A minibinder against a Nocardia DUF4440 domain-containing protein

A threonine in a surface loop is the landmark of this site on the DUF4440 domain-containing protein from Nocardia. Just before that loop runs a helix rich in leucine and glycine, and several strands complete the surface. All structures and binding effects here are computed rather than measured, so they may be mistaken.

The target sequence is: MPSDAHTAVHDLHTDLATWLGTAAPDAVFDRFAAAQHPLFTMVTISGETLARDALLTGLRGAGNTRPGLRITISDITDLVRDTGTAVLRFLETHHYEGVSTQRWVTAVLVADAEHRWLWRSVHETPAATR

The starting binder, 72 residues long, is: MTYDEFRAMSASEQAAELRRMTPGERDALFAQGGGYSSDQIRKFVEALDRAETEDDLEAVEIVFFAYLEQPR

Structure prediction before any mutation:
């Protein structure tokens, strides 16, 4: 059985924040990278597209560029769910130097043969401010 | 040049412009955009310098502004 998809969302963003926010060991980056499906694509908060290897190339160079960054995940909604597929929406909040910024994320996760959730696609949009 | 003119450049153009600048000039440029530390700018330039292809330059640029840009 695949692990809990909500846990997979939290775990990935814990690793991302650790990588960006500390002088983390390579194992943290490697774990993040292993969670990405071979055909992963995303649309970034600025509307750019990235495939898996481009995302990882950019993130490799960004280690510890946001010291003390914390990322919290809230408001996870299952949009589509079956045994091997989860389409989720969640709110991703970045906390850095006393300022919080937010983005809405729609994510497609698929289970692999070892019952781990792999990130197949992500679409990010800035959270509206009023 | 202005920050907006810089941001409109391709990643390879940005790398070329940054290569021509001193660290102080880079700080002054990015201060127009706000929010950036000298360390962030240095790591960005180092990542651009390590990039071997146009696609790698683009990836570095896209990820930097997607994850490190913070509203003023």

The binder lays its fifth helix across the site, while its fourth helix reaches the target loop carrying that threonine, Thr65. Every substitution is made in the binder, and each variant is built on and compared with the best design so far.

The variant with Gln40 to Glu and Ala59 to Val is thought to leave the binder far less able to bind. Gln40 hydrogen-bonds to the backbone of target Thr65, and Ala59 rests against target Ala54 and Thr57. The variant cannot be placed reliably, and either the new charge or the added bulk could be responsible.

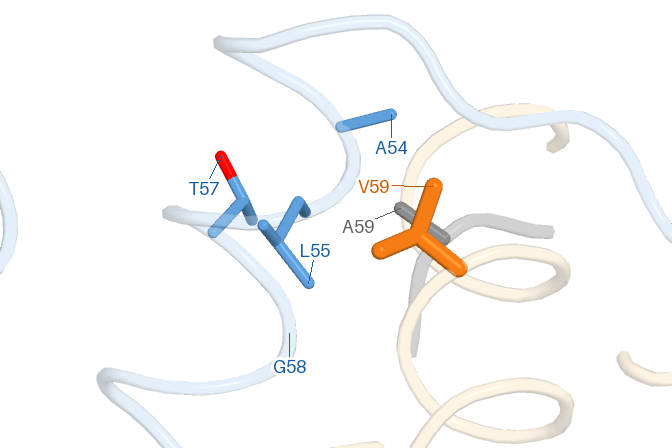
Ala59 to Val, with the old side chain gray, the new one orange, and target Ala54, Leu55, Thr57 and Gly58 blue. Throughout, dashed lines are the polar contacts of just the one model drawn; the text goes by what most predictions agree on, which may be fewer bonds.

Ala59 to Met, on its own, is predicted to lower affinity greatly. No dependable complex emerges, but alanine probably sits too close to the target helix to leave room for a long side chain.

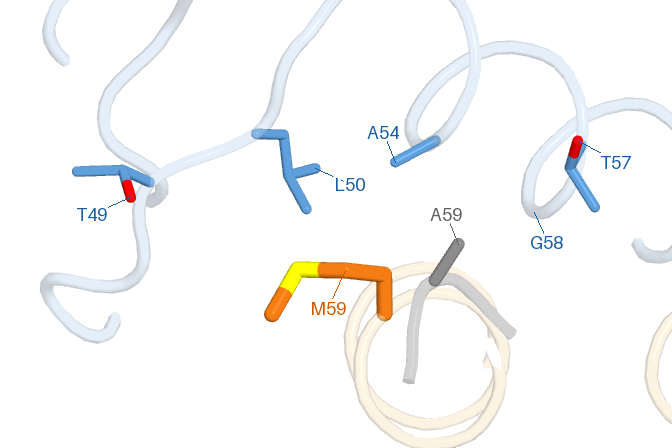
Ala59 to Met, with target Leu50, Ala54, Thr57 and Gly58.

One would expect the Ala47 to Lys variant to bind much more weakly. Ala47, in the fourth helix, only grazes target Gly61, so there is little contact to lose. A long, charged lysine may crowd that spot, though the pose is too uncertain to tell.

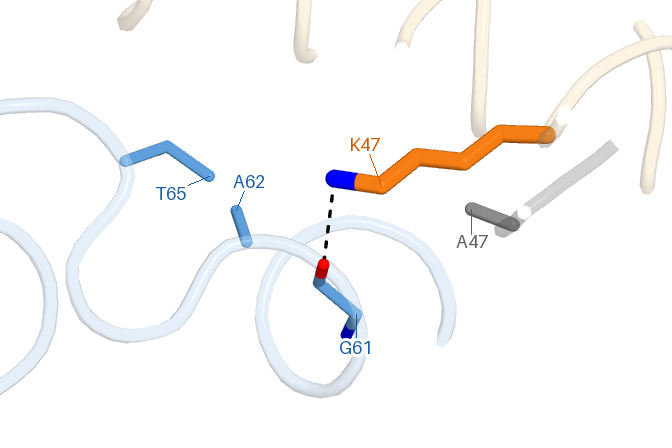
Ala47 to Lys, with target Gly61, Ala62 and Thr65.

When the binder takes Val63 to Trp and Tyr67 to Met, its predicted affinity falls steeply. Val63 nestles against target Leu55, Gly58 and Leu59, and Tyr67 against target Leu20 and Leu59. The variant finds no convincing position. Tryptophan may overfill this hydrophobic patch, or methionine may replace the ring poorly.

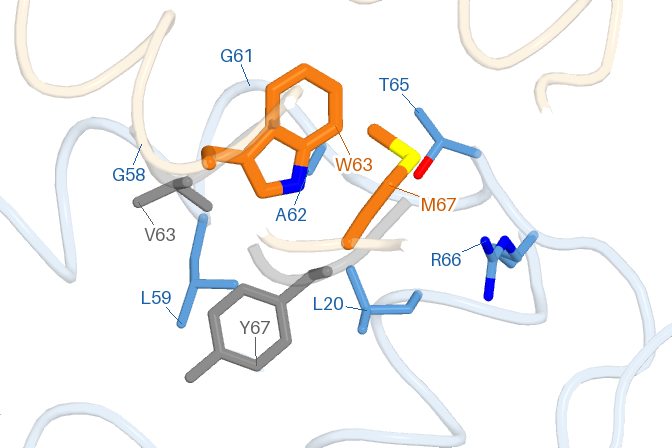
Val63 to Trp and Tyr67 to Met, laid onto the earlier pose, with target Leu20, Gly58 and Leu59.

With Leu68 to Gln and Gln70 to Trp applied, binding is predicted to be reduced. Leu68 lies against target Thr65 and Arg66, while Gln70, in the binder's tail, brushes target Arg66, Tyr96 and Val99. The new contacts are uncertain, and the two effects cannot be separated.

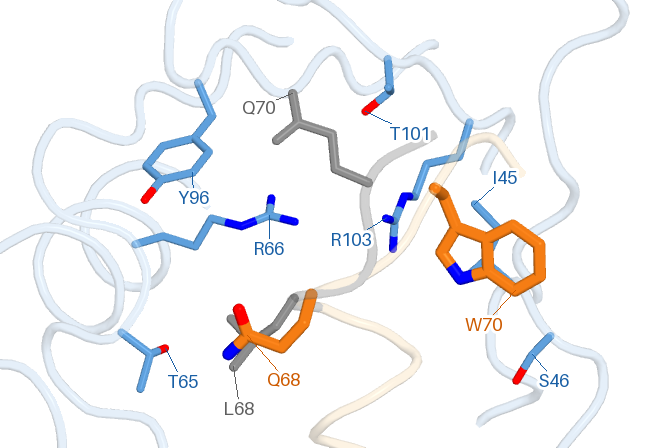
Leu68 to Gln and Gln70 to Trp, laid onto the earlier pose, with target Thr65, Arg66 and Tyr96.

The Gln40 to Asn variant is modelled as less able to bind. Asparagine keeps the amide but is one carbon shorter, so it may fall short of the backbone of target Thr65. Without a trustworthy pose, that remains an inference.

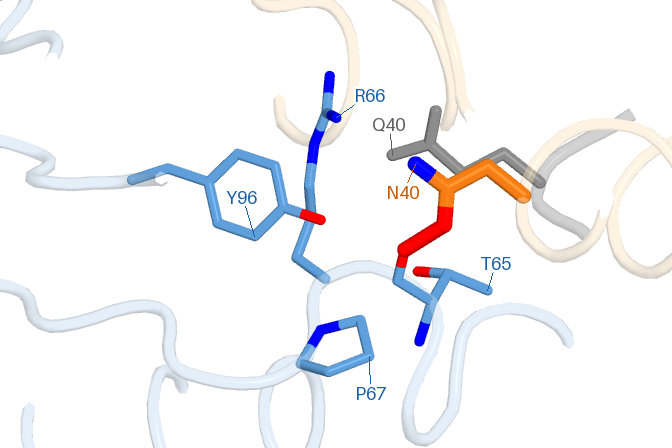
Gln40 to Asn, with target Thr65, Arg66, Pro67 and Tyr96.

Leu68 to Asn is predicted to enhance affinity. Where leucine simply leans on the target loop, asparagine hydrogen-bonds to Thr65 and still lies against Arg66. A small amide seems to suit this polar loop, even though binder Lys43 loses its bond to the backbone of target Gly63. Asn68 is carried forward.

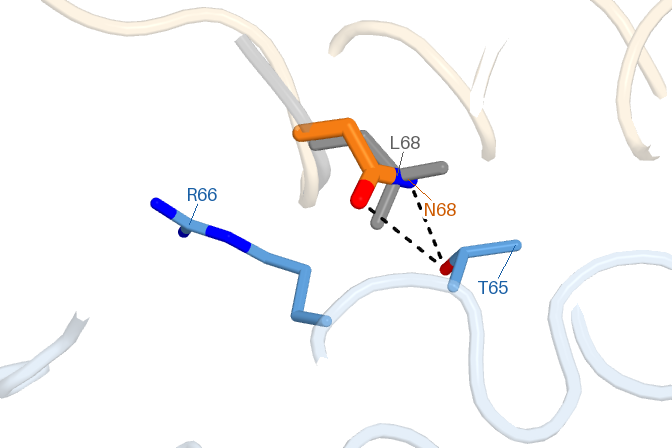
Leu68 to Asn, with target Thr65 and Arg66.

One would expect the variant with Val60 to Ile and Ala66 to Gln to bind more tightly. Gln66 keeps alanine's contact with target Thr44 and its backbone bond to target Arg103, and adds hydrogen bonds to target Glu124 and the backbone of target Ile45. Ile60, like valine, only skims the target helix. The new bonds are a plausible explanation, though this pairing cannot establish it. Both substitutions are kept.

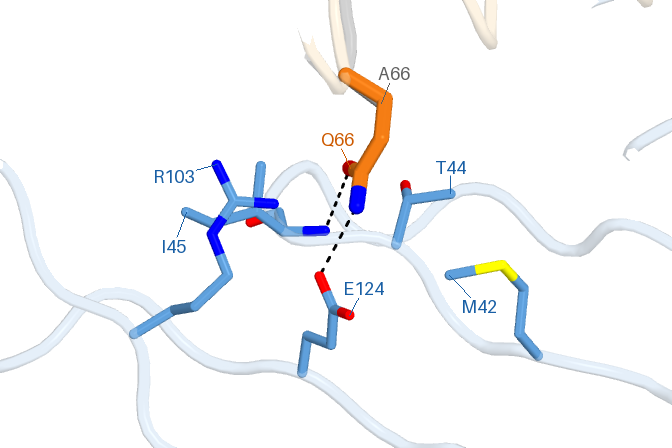
Ala66 to Gln, with target Thr44, Ile45, Arg103 and Glu124.

Through Asn68 to Gln and Gln70 to Trp, computed affinity falls sharply, and no reliable pose remains. The longer amide may miss the bond Asn68 makes to target Thr65, or tryptophan may be too bulky where Gln70 grazes target Arg66 and Tyr96.

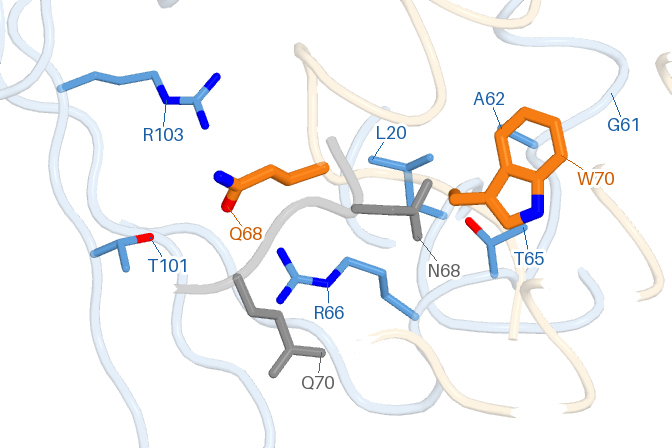
Asn68 to Gln and Gln70 to Trp, laid onto the earlier pose, with target Thr65, Arg66 and Thr101.

With Lys43 to Thr applied, predicted binding is greatly reduced. Lysine reaches the backbone of target Asn64, whereas threonine, apparently too short, keeps only the contact with target Thr65. The binder shifts, and its Asn68 loses the bond to Thr65 as well.

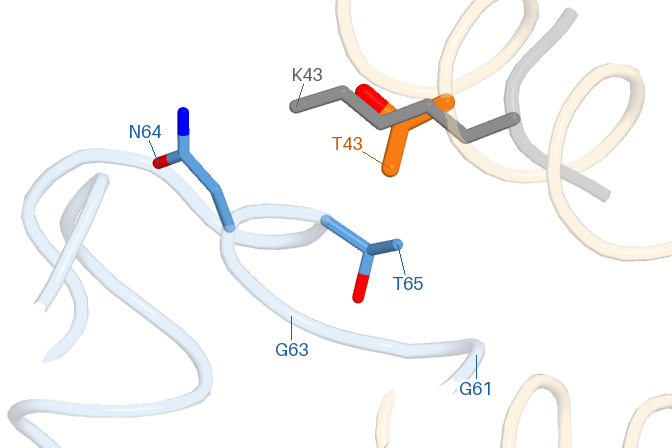
Lys43 to Thr, with target Gly63, Asn64 and Thr65.

The Asp56 to Met variant is expected to leave the binder far less able to bind. Asp56 sits against target Thr57, and the methionine version cannot be positioned with confidence. Aspartate often stabilizes the start of a helix and may do so here, but the contact alone does not explain so large a loss.

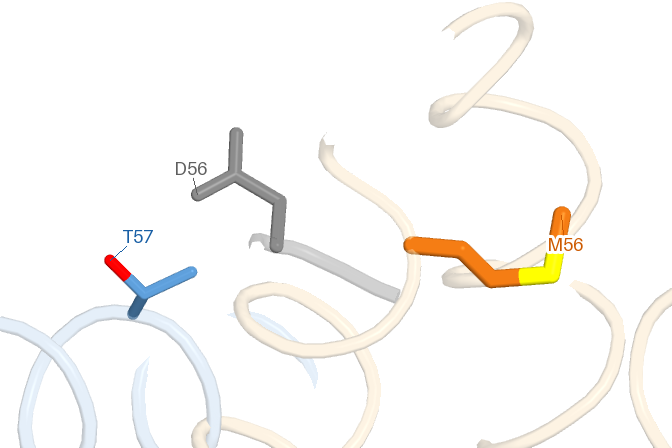
Asp56 to Met, laid onto the earlier pose, with target Thr57.

Ile60 to Val together with Tyr67 to Ala is predicted to lower affinity greatly. Ile60 is peripheral, but Tyr67 now covers target Leu16, Leu20 and Leu59, and its backbone bonds to target Arg66. The new pose is uncertain, though alanine would presumably leave those leucines uncovered.

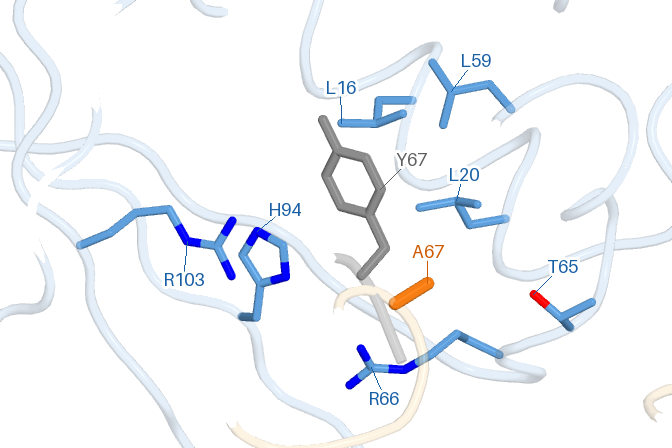
Tyr67 to Ala, with target Leu16, Leu20, Leu59 and His94.

One would expect Ile60 to Val alone to bind about as tightly as the best design so far. It gives up only a faint touch on target Thr57, which points to the missing tyrosine as the cause of the preceding loss. Ile60 stays.

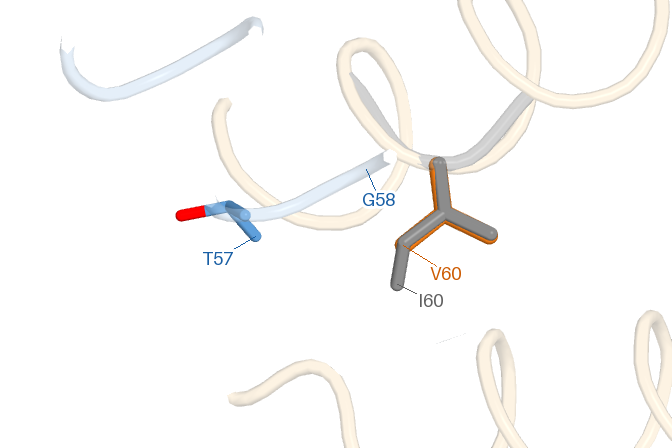
Ile60 to Val, with target Thr57 and Gly58.

When the binder takes Lys43 to Arg and Asp56 to Thr, its modelled affinity falls. Arginine keeps the charge and the contact with target Thr65 but misses the backbone of target Asn64. Thr56 scarcely reaches target Thr57, and binder Gln66 loses its backbone bond to target Arg103. Either substitution could account for the decline.

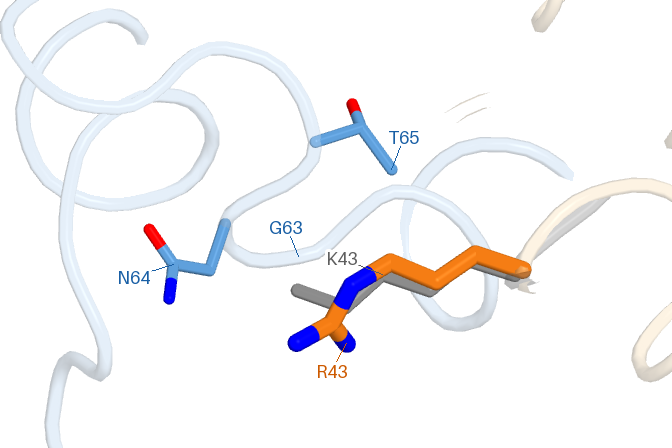
Lys43 to Arg, with target Gly63, Asn64 and Thr65.

With Ile41 to Val and Gln70 to Pro applied, binding is predicted to be enhanced. The contacts do not explain this. Position 41 has no lasting contact before or after, Pro70 gives up light touches on target Arg66 and Tyr96, and binder Gln66 loses its backbone bond to target Arg103. Proline may stiffen the tail, but that is conjecture. Both substitutions are carried forward.

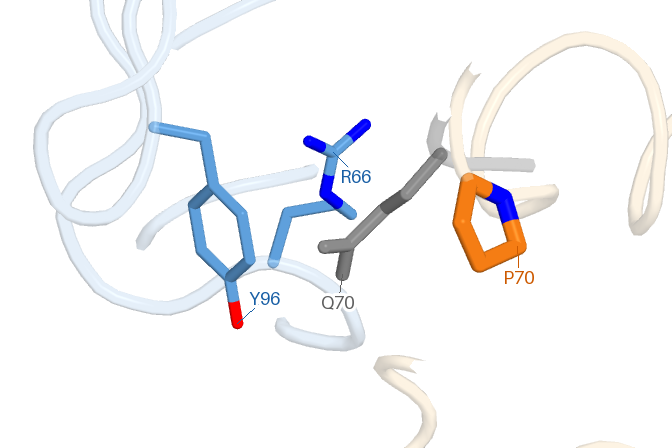
Gln70 to Pro, with target Arg66 and Tyr96.

The variant with Gln40 to Tyr and Asn68 to Leu is modelled as far less able to bind. Both positions lose their hydrogen bonds to target Thr65. Binder Lys43 lets go of target Asn64, and binder Gln66 trades target Thr44 and Ile45 for Ser46. Leu68 now meets target Leu20 and bonds through its backbone to target Arg66, while binder Phe64 settles on target Gly61 and Ala62. These gains apparently cannot replace the lost polar network.

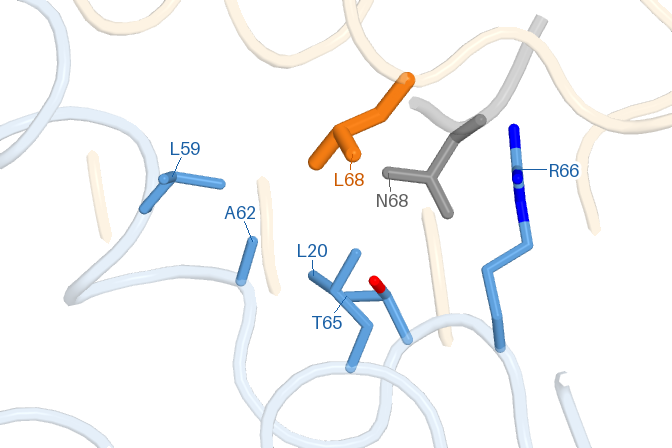
Asn68 to Leu, with target Leu20, Thr65 and Arg66.

Asp56 to Ser together with Asn68 to Asp is predicted to lower affinity greatly, leaving no dependable pose. Serine offers target Thr57 less surface, and aspartate, unlike asparagine, cannot donate a side-chain hydrogen bond to target Thr65. Either could matter.

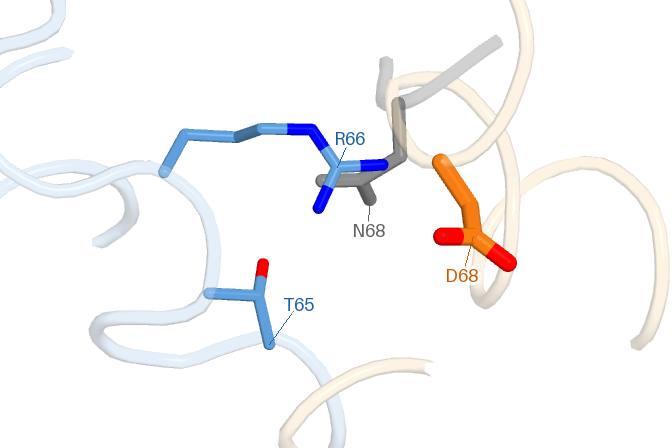
Asn68 to Asp, with target Thr65 and Arg66.

The best design overall carries Ile41 to Val, Val60 to Ile, Ala66 to Gln, Leu68 to Asn and Gln70 to Pro. It is predicted to bind far better than the starting binder, and its interface is modelled with confidence.

Its sequence is: MTYDEFRAMSASEQAAELRRMTPGERDALFAQGGGYSSDQVRKFVEALDRAETEDDLEAIEIVFFQYNEPPR

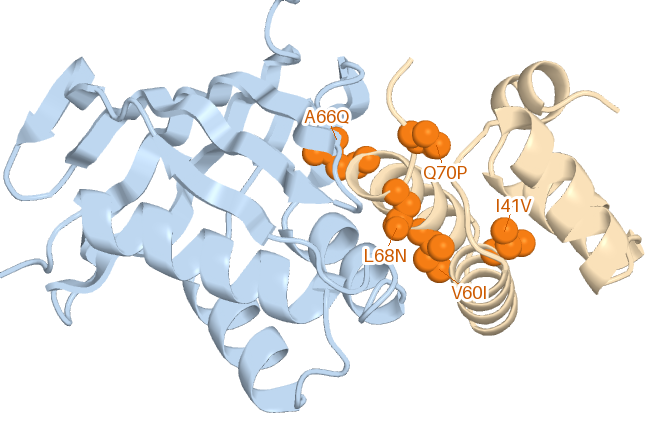
The final complex, with the target pale blue, the binder pale orange, and side chains that differ from the start as orange spheres.

The predictions favor a binder with a snug hydrophobic center. Small Ala59 and Val63 fit against the target helix, Ile62 lies on target Glu48 and Leu50, and aromatic Tyr67 covers target Leu16, Leu20, Leu59 and His94. At either end, binder Asp56 meets target Thr57 and binder Pro71 meets target Thr101.

Around that center, they favor hydrogen-bonding side chains of matched length. Binder Gln40, Lys43 and Asn68 hold the target loop from Gly63 to Arg66, and binder Gln66 reaches target Ile45 and Glu124. Binder position 60 accepts valine or isoleucine, while Val41 and Pro70 are supported only as a pair. The predictions argue against long side chains at binder positions 47 and 59, methionine at 56, shortening 40 or 43, and removing the ring at 67.